# Substitution by substitution: a nanobody against a BFN domain-containing protein

The target is a BFN domain-containing protein from Planctomycetota, and the binder is a nanobody. All structures and binding effects described here are computed estimates, and only experiments could confirm them. Residues are numbered sequentially along each chain as shown, not by an antibody scheme.

Target sequence: MPVKMQLTRVIISEINDQQAIYLKEVDGVRTFPILIGEFEANIINRRLLEEPPHRPLTHDLLRMVIHALGGEPLEVVVSEIKDHTYFAVLKLQQNDQLIDIDCRPSDAIALSAHYDPPLPIYVAEEVLDEVS

Starting nanobody sequence: QVQLVESGGGLVQAGGSLRLSCAASGRTSSILEMGWFRQAPGKEREFVAAIVVQVGLAYYADSVKGRFTISRDNAKNTVYLQMNSLKPEDTAVYYCAATLGDGDSERPDEYDYWGQGTQVTVSS

Co-folded model of the target and the binder:
Amino acid sequence: MPVKMQLTRVIISEINDQQAIYLKEVDGVRTFPILIGEFEANIINRRLLEEPPHRPLTHDLLRMVIHALGGEPLEVVVSEIKDHTYFAVLKLQQNDQLIDIDCRPSDAIALSAHYDPPLPIYVAEEVLDEVS
Amino acid sequence: QVQLVESGGGLVQAGGSLRLSCAASGRTSSILEMGWFRQAPGKEREFVAAIVVQVGLAYYADSVKGRFTISRDNAKNTVYLQMNSLKPEDTAVYYCAATLGDGDSERPDEYDYWGQGTQVTVSS
């Protein structure tokens, strides 16, 4: 059963050009980091600081396109870790059909941050057992 | 609990280099970050560097960027601080620290475990 998680921190290291996020159990103590790209880290950080850009960037555009086509995002699931790479699924609904979209956790979490409240984030139990 | 043991301190001329080590033992699997702090006489303990141990992401105080490098040996639960281009103002007792929390790792009060400290003295 997937575990509900929350984003608690974004770390940006300018000198090493590395960025990470921490995910922490909502109803527990397990926490783990995920390395992410500079662009996704910046977008997530701007949303956490409530400093949106003047023009819609990629993830805001993604949100708008999903809605224009009649989609409703439901949740994000970090579903698998394989060879040190995390995989995620964006779950959405369109015309009573559930659709799973393969994506990077960084992109899914960036999209989640564009909602108020943010989309729920889940991590598969087997992923948590491996990384925490 | 967790025990931290520093080594590698000493006396060095300005412009020189030293490498500090910090070995962690005990219940180390819950450590999220390890870091280095330093304290000169009469001053508050100040942040030097930290590393997110699971992924190796490192970050530094502005005063040491480009001169100091923190790293971790994945197998030994040991972090290192490579200090290059040392200056007299780097003279301090250096402390290794570890945290289980996800708070601001540049703050000393966010760290749960501390080593005994190792003296670094940089002569002009």
């Amino acid at each position: 059963m997937p575990v509900k998680m929350q984003l608690t921190r974004v770390i940006i290291s300018e000198i090493n050009d590395q960025q990470a996020i921490y995910l922490k159990e909502v109803d527990g103590v397990r926490t783990f980091p995920i390395l992410i790209g500079e662009f996704e880290a910046n977008i997530i950080n701007r949303r956490l600081l409530e400093e949106p850009p003047h023009r819609p960037l990629t993830h805001d555009l993604l949100r708008m396109v999903i809605h224009a086509l009649g989609g409703e995002p439901l949740e994000v699931v970090v579903s698998e870790i394989k060879d040190h790479t995390y995989f995620a699924v964006l779950k959405l609904q369109q015309n009573d059909q559930l659709i799973d979209i393969d994506c990077r956790p960084s992109d899914a979490i960036a999209l989640s941050a564009h909602y108020d409240p943010p989309l729920p984030i889940y991590v598969a139990e087997e992923v948590l057992d491996e990384v925490s | 609990q967790v025990q931290l043991v520093e080594s590698g301190g000493g006396l060095v001329q300005a412009g020189g280099s030293l490498r500090l080590s910090c070995a962690a033992s005990g219940r180390t699997s819950s450590i999220l970050e390890m870091g280095w702090f330093r304290q000169a006489p009469g001053k508050e303990r100040e942040f030097v560097a930290a590393i997110v141990v699971q992924v190796g992401l490192a970050y530094y105080a502005d005063s040491v960027k480009g001169r100091f490098t923190i790293s971790r040996d994945n197998a030994k639960n040991t972090v290192y601080l490579q200090m290059n281009s040392l200056k007299p103002e780097d003279t301090a007792v250096y402390y290794c620290a570890a945290t289980l929390g996800d708070g601001d790792s540049e703050r000393p009060d966010e760290y749960d475990y501390w080593g005994q400290g190792t003296q670094v003295t940089v002569s002009s």

## Step 1: Leu32 to Phe

Q: The starting design is the first incumbent, the best design so far. Its Leu32, in the first binding loop (CDR1), packs against the target's Tyr22 and Thr31. What happens when this side chain becomes a larger, aromatic one?

A: The substitution is predicted to impair binding severely, so Leu32 stays. The model no longer settles on a reliable placement of the nanobody, which leaves no new contacts to interpret. One plausible reason is size: phenylalanine is bulkier than leucine, and this spot may not have room for it.

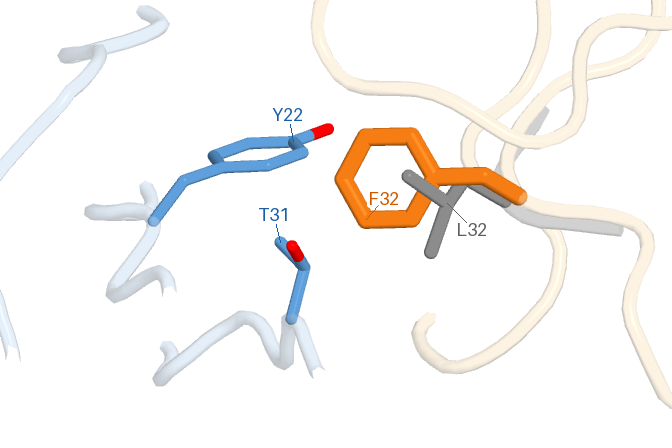
Close-up of Leu32 to Phe near target residues Tyr22 and Thr31, with the old side chain in gray, the new one in orange and the target in blue. Throughout, dashed lines are the polar contacts of just the one model drawn; the text follows the consensus of the predictions, so the two can differ.

## Step 2: Ala58 to Ser

Q: Ala58 is in the second loop (CDR2), where its backbone hydrogen-bonds to the target's Ser13. Serine is only slightly larger, but it brings a hydroxyl group. What does that polar group change?

A: Predicted affinity is essentially unchanged, and the incumbent keeps Ala58. The backbone bond to Ser13 remains, and Ser58 also forms a hydrogen bond with the target's Asn16. The extra bond brings no predicted gain, perhaps because polar groups must give up water to make such contacts.

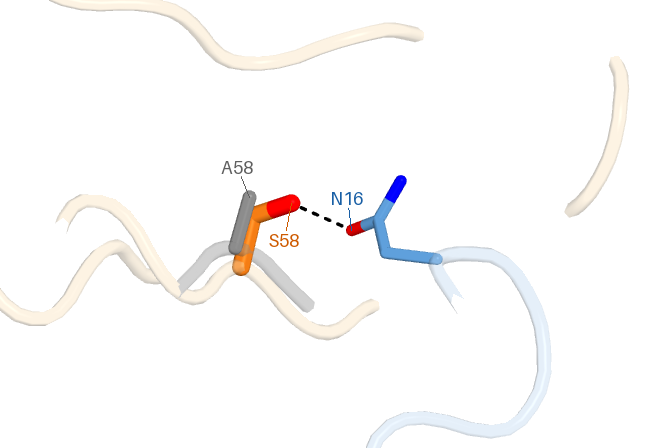
Close-up of Ala58 to Ser near target residue Asn16.

## Step 3: Leu57 to Arg

Q: Leu57, also in CDR2, touches six target residues: Ile11, Ser13, Gln18, Gln19, Ala20 and Leu35. How does this site take a long, positively charged side chain?

A: The substitution is expected to reduce affinity greatly, and Leu57 is kept. The predicted complex loses its definition, so arginine's own contacts cannot be read. The likely problem is charge, since arginine would have to sit where leucine met greasy residues such as Ile11, Ala20 and Leu35.

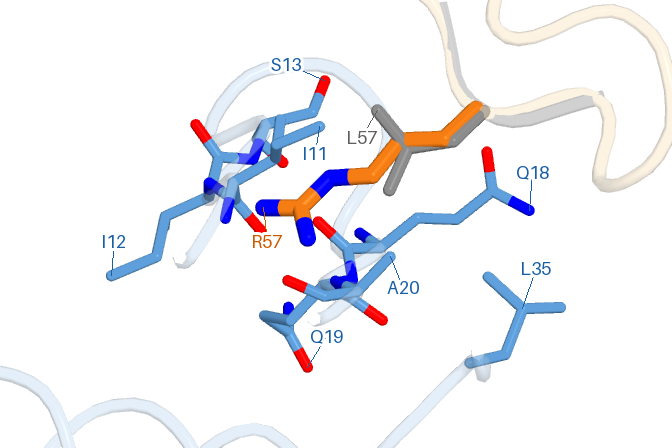
Close-up of Leu57 to Arg laid onto the incumbent's pose, with target residues including Ile11, Gln18, Ala20 and Leu35.

## Step 4: Gly56 to Pro

Q: Gly56 lies between two contact residues in CDR2 and only grazes the target's Gln18. What follows from replacing the most flexible amino acid with the most rigid?

A: It is predicted to weaken binding, and the incumbent stands. Pro56 does gain a packing contact with the target's Leu35, but the binder's Val52 loses its contact with Tyr22. Proline's stiffness may disturb the loop enough to cost more than the new contact returns.

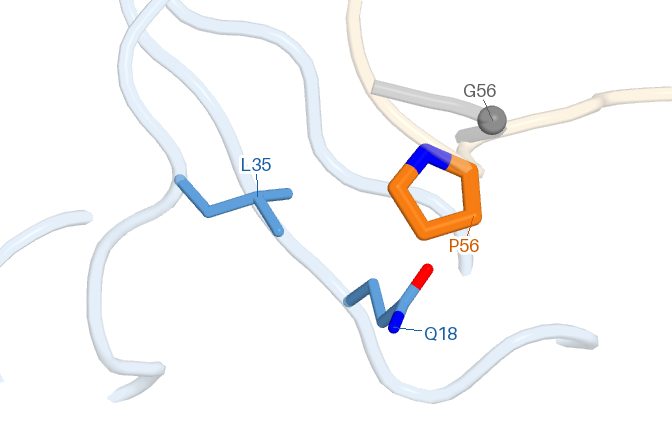
Close-up of Gly56 to Pro near target residues Gln18 and Leu35.

## Step 5: Leu32 to Thr

Q: Back at position 32, where Leu32 packs on the target's Tyr22 and Thr31, the replacement is now smaller and more polar. How does threonine compare with leucine?

A: Predicted affinity is lower, though the drop is not as large as with phenylalanine, and Leu32 remains. Thr32 makes only slight contact with Tyr22 and Thr31, and Val52 again loses its packing on Tyr22. Threonine probably offers too little greasy surface to fill leucine's place.

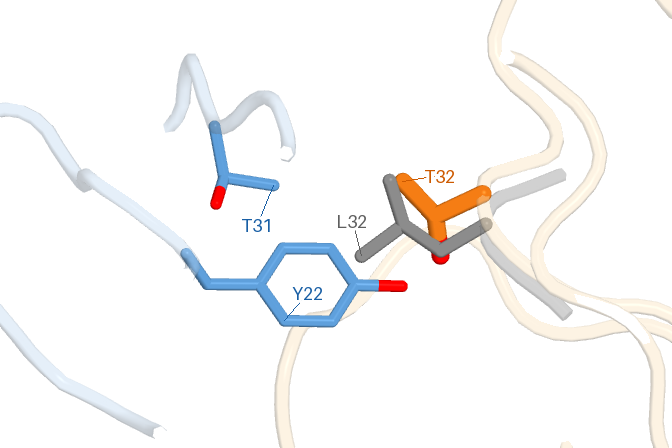
Close-up of Leu32 to Thr near target residues Tyr22 and Thr31.

## Step 6: Leu57 to Gln

Q: Position 57 comes up again. Leucine there reaches both greasy residues and the target's Gln18 and Gln19. Can an uncharged but polar glutamine take over?

A: The substitution is predicted to impair binding by a wide margin, so the incumbent is unchanged. Once more the model finds no dependable arrangement of the two proteins. Removing the charge that arginine carried is not enough, which suggests that polarity itself is poorly suited to this site.

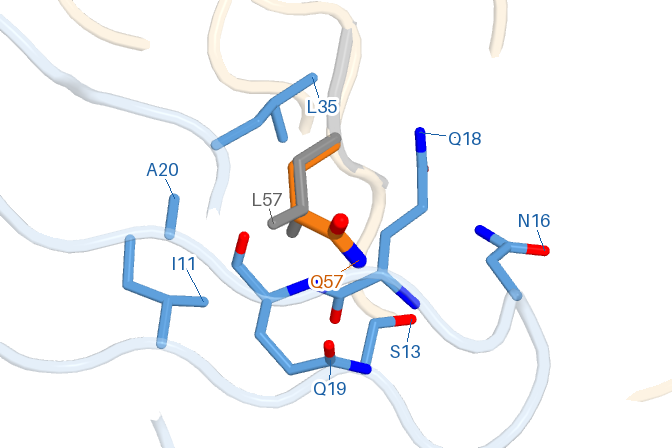
Close-up of Leu57 to Gln laid onto the incumbent's pose, with target residues including Ile11, Asn16, Gln19 and Leu35.

## Step 7: Val55 to Tyr

Q: Val55, in CDR2, packs on the target's Pro33 and Leu35. Tyrosine is much larger and can also hydrogen-bond. What does the extra reach do?

A: This one is predicted to weaken binding, and Val55 stays. Yet Tyr55 packs on Pro33, Ile34 and Leu35, and its side chain hydrogen-bonds to the backbone of Pro33. Elsewhere, the binder's Asp102 gains a salt bridge with the target's Lys24 and Leu57 gains Asn16, while Val52 loses Tyr22 and Leu57 loses Gln19 and Ala20. The tally of contacts does not clearly explain the result; the losses at neighboring positions may outweigh the gains.

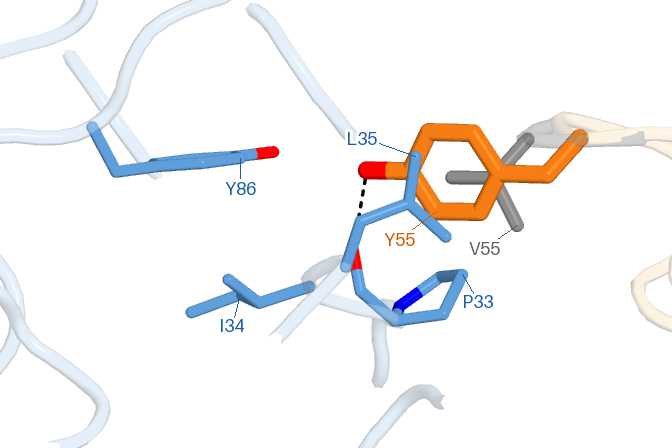
Close-up of Val55 to Tyr near target residues Pro33, Ile34, Leu35 and Tyr86.

## Step 8: Leu57 to Phe

Q: Here the replacement for Leu57 is greasy, like leucine, but larger and aromatic. Is hydrophobic character sufficient against Ile11, Ala20, Leu35 and their neighbors?

A: It is expected to reduce affinity sharply, and Leu57 holds its place. No trustworthy pose emerges for the phenylalanine version. Since this side chain is hydrophobic, its bulk or flat ring shape is the likelier obstacle.

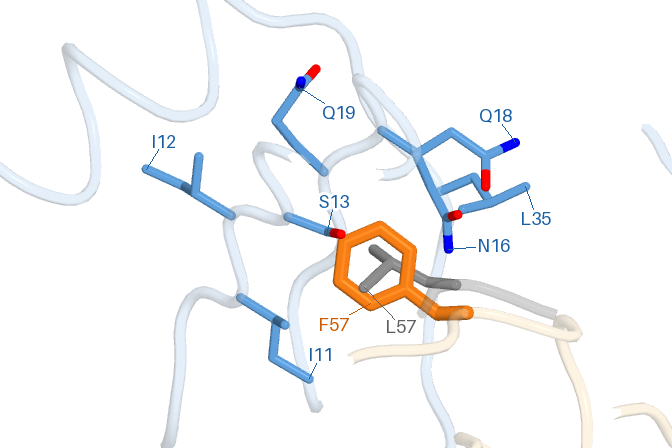
Close-up of Leu57 to Phe near target residues including Ile11, Ser13, Gln18 and Leu35.

## Step 9: Val55 to Met

Q: Val55 sits against the target's Pro33 and Leu35. Methionine is also hydrophobic, but longer and more flexible. How does it fare?

A: Predicted affinity is much lower, and the incumbent keeps Val55. The model cannot place this variant with confidence, so there are no contacts to compare. Size alone is not a satisfying explanation, because the bulkier tyrosine did less harm here; the cause remains open.

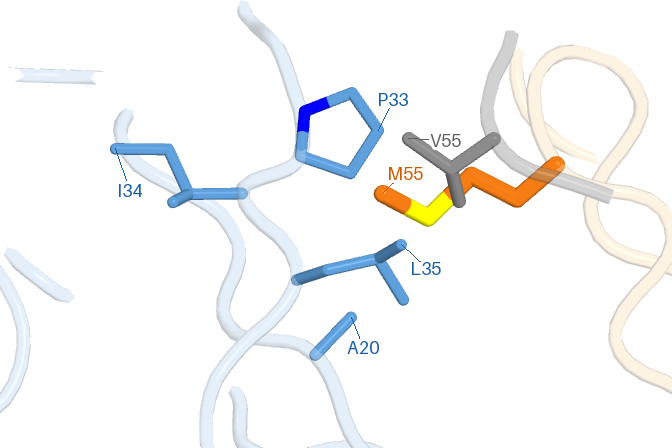
Close-up of Val55 to Met near target residues Ala20, Pro33, Ile34 and Leu35.

## Step 10: Tyr59 to Arg

Q: Tyr59, near the end of CDR2, hydrogen-bonds to the target's Arg9 and packs on Ile11. What if it becomes an arginine, placing one positive charge near another?

A: The substitution is predicted to improve binding, and Arg59 joins the incumbent. The hydrogen bond to Arg9 is gone and the two like charges lie close together, but Arg59 packs on Ile11, Ile12 and Ser13. That broader packing may more than offset the repulsion.

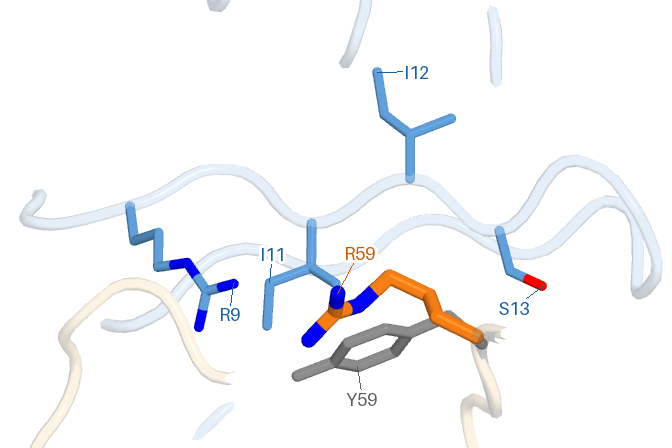
Close-up of Tyr59 to Arg near target residues Arg9, Ile11, Ile12 and Ser13.

## Step 11: Gly103 to Ser

Q: Gly103 is in the third loop (CDR3), and its backbone hydrogen-bonds to the target's Arg9. What does a small polar side chain do there?

A: It is predicted to weaken binding, so glycine remains. Ser103 keeps the backbone bond to Arg9, so the listed contacts do not account for the loss. Glycine's unusual flexibility may matter at this point in the loop.

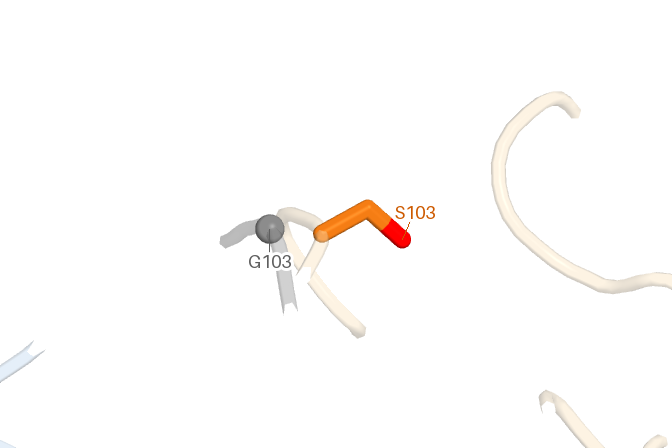
Close-up of Gly103 to Ser, with no target residue close enough to be drawn.

## Step 12: Val52 to Met

Q: Val52, in CDR2, packs on the target's Tyr22 and Pro33. Does a longer hydrophobic side chain serve as well?

A: The change is predicted to impair binding heavily, and Val52 is retained. The computed complex becomes too uncertain to show where Met52 would go. Methionine keeps the greasy character, so its greater length is a reasonable suspect.

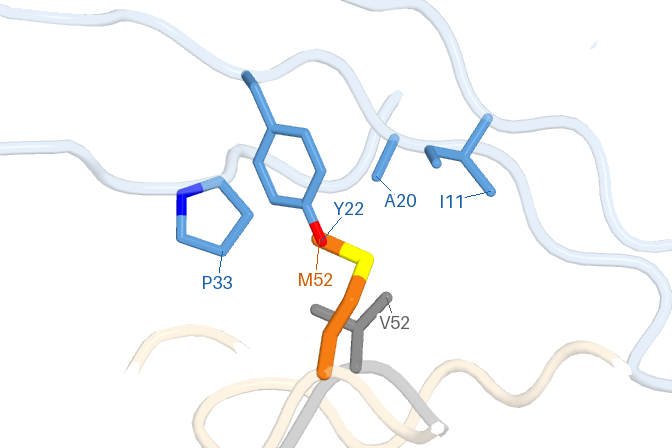
Close-up of Val52 to Met near target residues Ile11, Ala20, Tyr22 and Pro33.

## Step 13: Glu33 to Asp

Q: Glu33, in CDR1, forms a salt bridge with the target's Arg9 and both hydrogen-bonds to and packs on Tyr22. Aspartate has the same charge on a shorter side chain. Does the charge suffice?

A: Affinity is expected to fall steeply, and Glu33 stays. With aspartate, the model gives no firm answer on how the partners meet. The shorter side chain probably cannot serve Arg9 and Tyr22 as glutamate does.

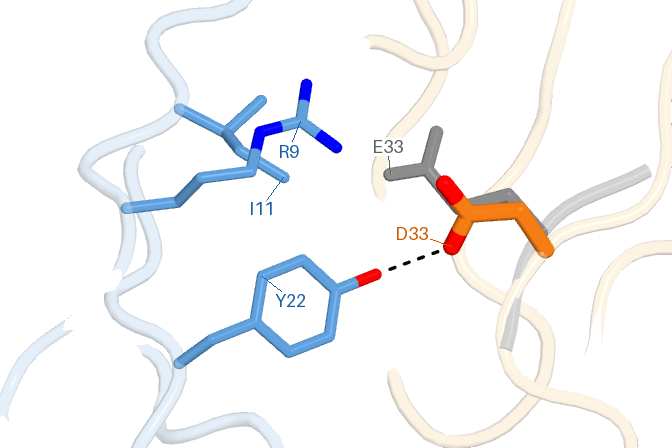
Close-up of Glu33 to Asp near target residues Arg9, Ile11 and Tyr22.

## Step 14: Arg59 to Leu

Q: The incumbent's Arg59 packs on the target's Ile11, Ile12 and Ser13, with its charge close to Arg9. What happens when a shorter, uncharged, greasy side chain replaces it?

A: This is predicted to strengthen binding, and Leu59 replaces Arg59 in the incumbent. Leu59 packs on Ile11 and Ser13, while Asp102 loses a packing contact with the target's Thr8. Relief from the like charge near Arg9, with hydrophobic packing on Ile11 kept, is a likely reason.

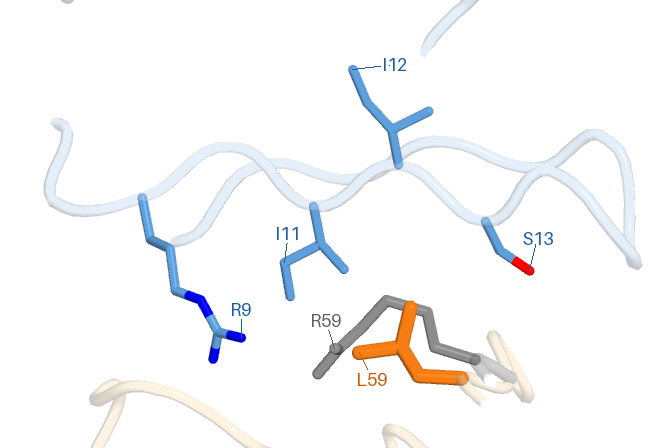
Close-up of Arg59 to Leu near target residues Arg9, Ile11, Ile12 and Ser13.

## Step 15: Gly103 to Ala

Q: Position 103 returns with the smallest possible addition, a single methyl group. Gly103 still offers its backbone to the target's Arg9. Is alanine small enough?

A: It is predicted to impair binding, and Gly103 is kept. As with serine, the backbone hydrogen bond survives, so the contacts again leave the loss unexplained. Since both replacements cost something, the lost flexibility of glycine is a fair guess.

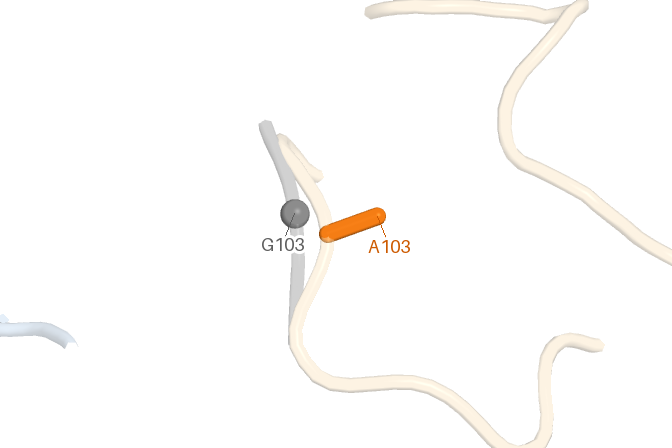
Close-up of Gly103 to Ala, with no target residue close enough to be drawn.

## The final design

The overall best is the incumbent after step 14. It differs from the starting design only at position 59, where tyrosine has become leucine, and it is predicted to bind better than the start.

Final nanobody sequence: QVQLVESGGGLVQAGGSLRLSCAASGRTSSILEMGWFRQAPGKEREFVAAIVVQVGLALYADSVKGRFTISRDNAKNTVYLQMNSLKPEDTAVYYCAATLGDGDSERPDEYDYWGQGTQVTVSS

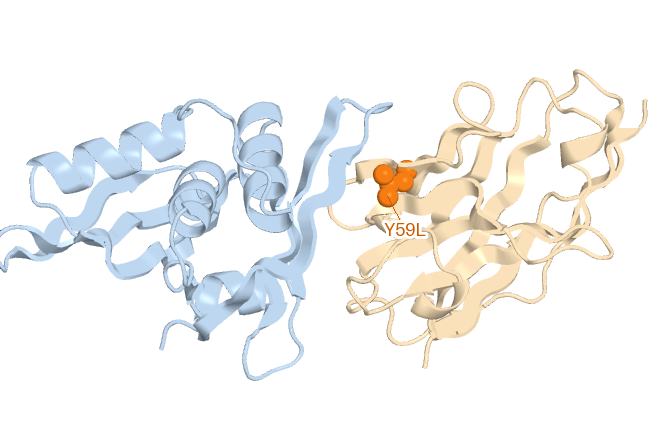
The whole final complex, with the target in pale blue, the binder in pale orange and the side chain that differs from the start as orange spheres.

## What this target wants from a binder

The predictions favor a snug, mostly hydrophobic CDR2. Position 57 carries the broadest contact and favors leucine: charged, polar and aromatic replacements all fail badly. Positions 52 and 55 favor valine against Pro33 and its neighbors, and methionine does poorly at both. At position 59, leucine is preferred over arginine, and arginine over tyrosine, so packing on Ile11 appears to matter more than a hydrogen bond to Arg9.

In CDR1, position 32 favors a mid-sized greasy side chain, with phenylalanine and threonine both worse. Position 33 favors glutamate, whose charge and length both seem to count opposite Arg9 and Tyr22.

Glycine is favored at positions 56 and 103, while position 58 tolerates alanine or serine equally. What to avoid, then, is added bulk or polarity in the CDR2 core, stiffening at the glycines, and the assumption that one more contact means tighter predicted binding: Ser58, Pro56 and Tyr55 all gained contacts without any predicted benefit.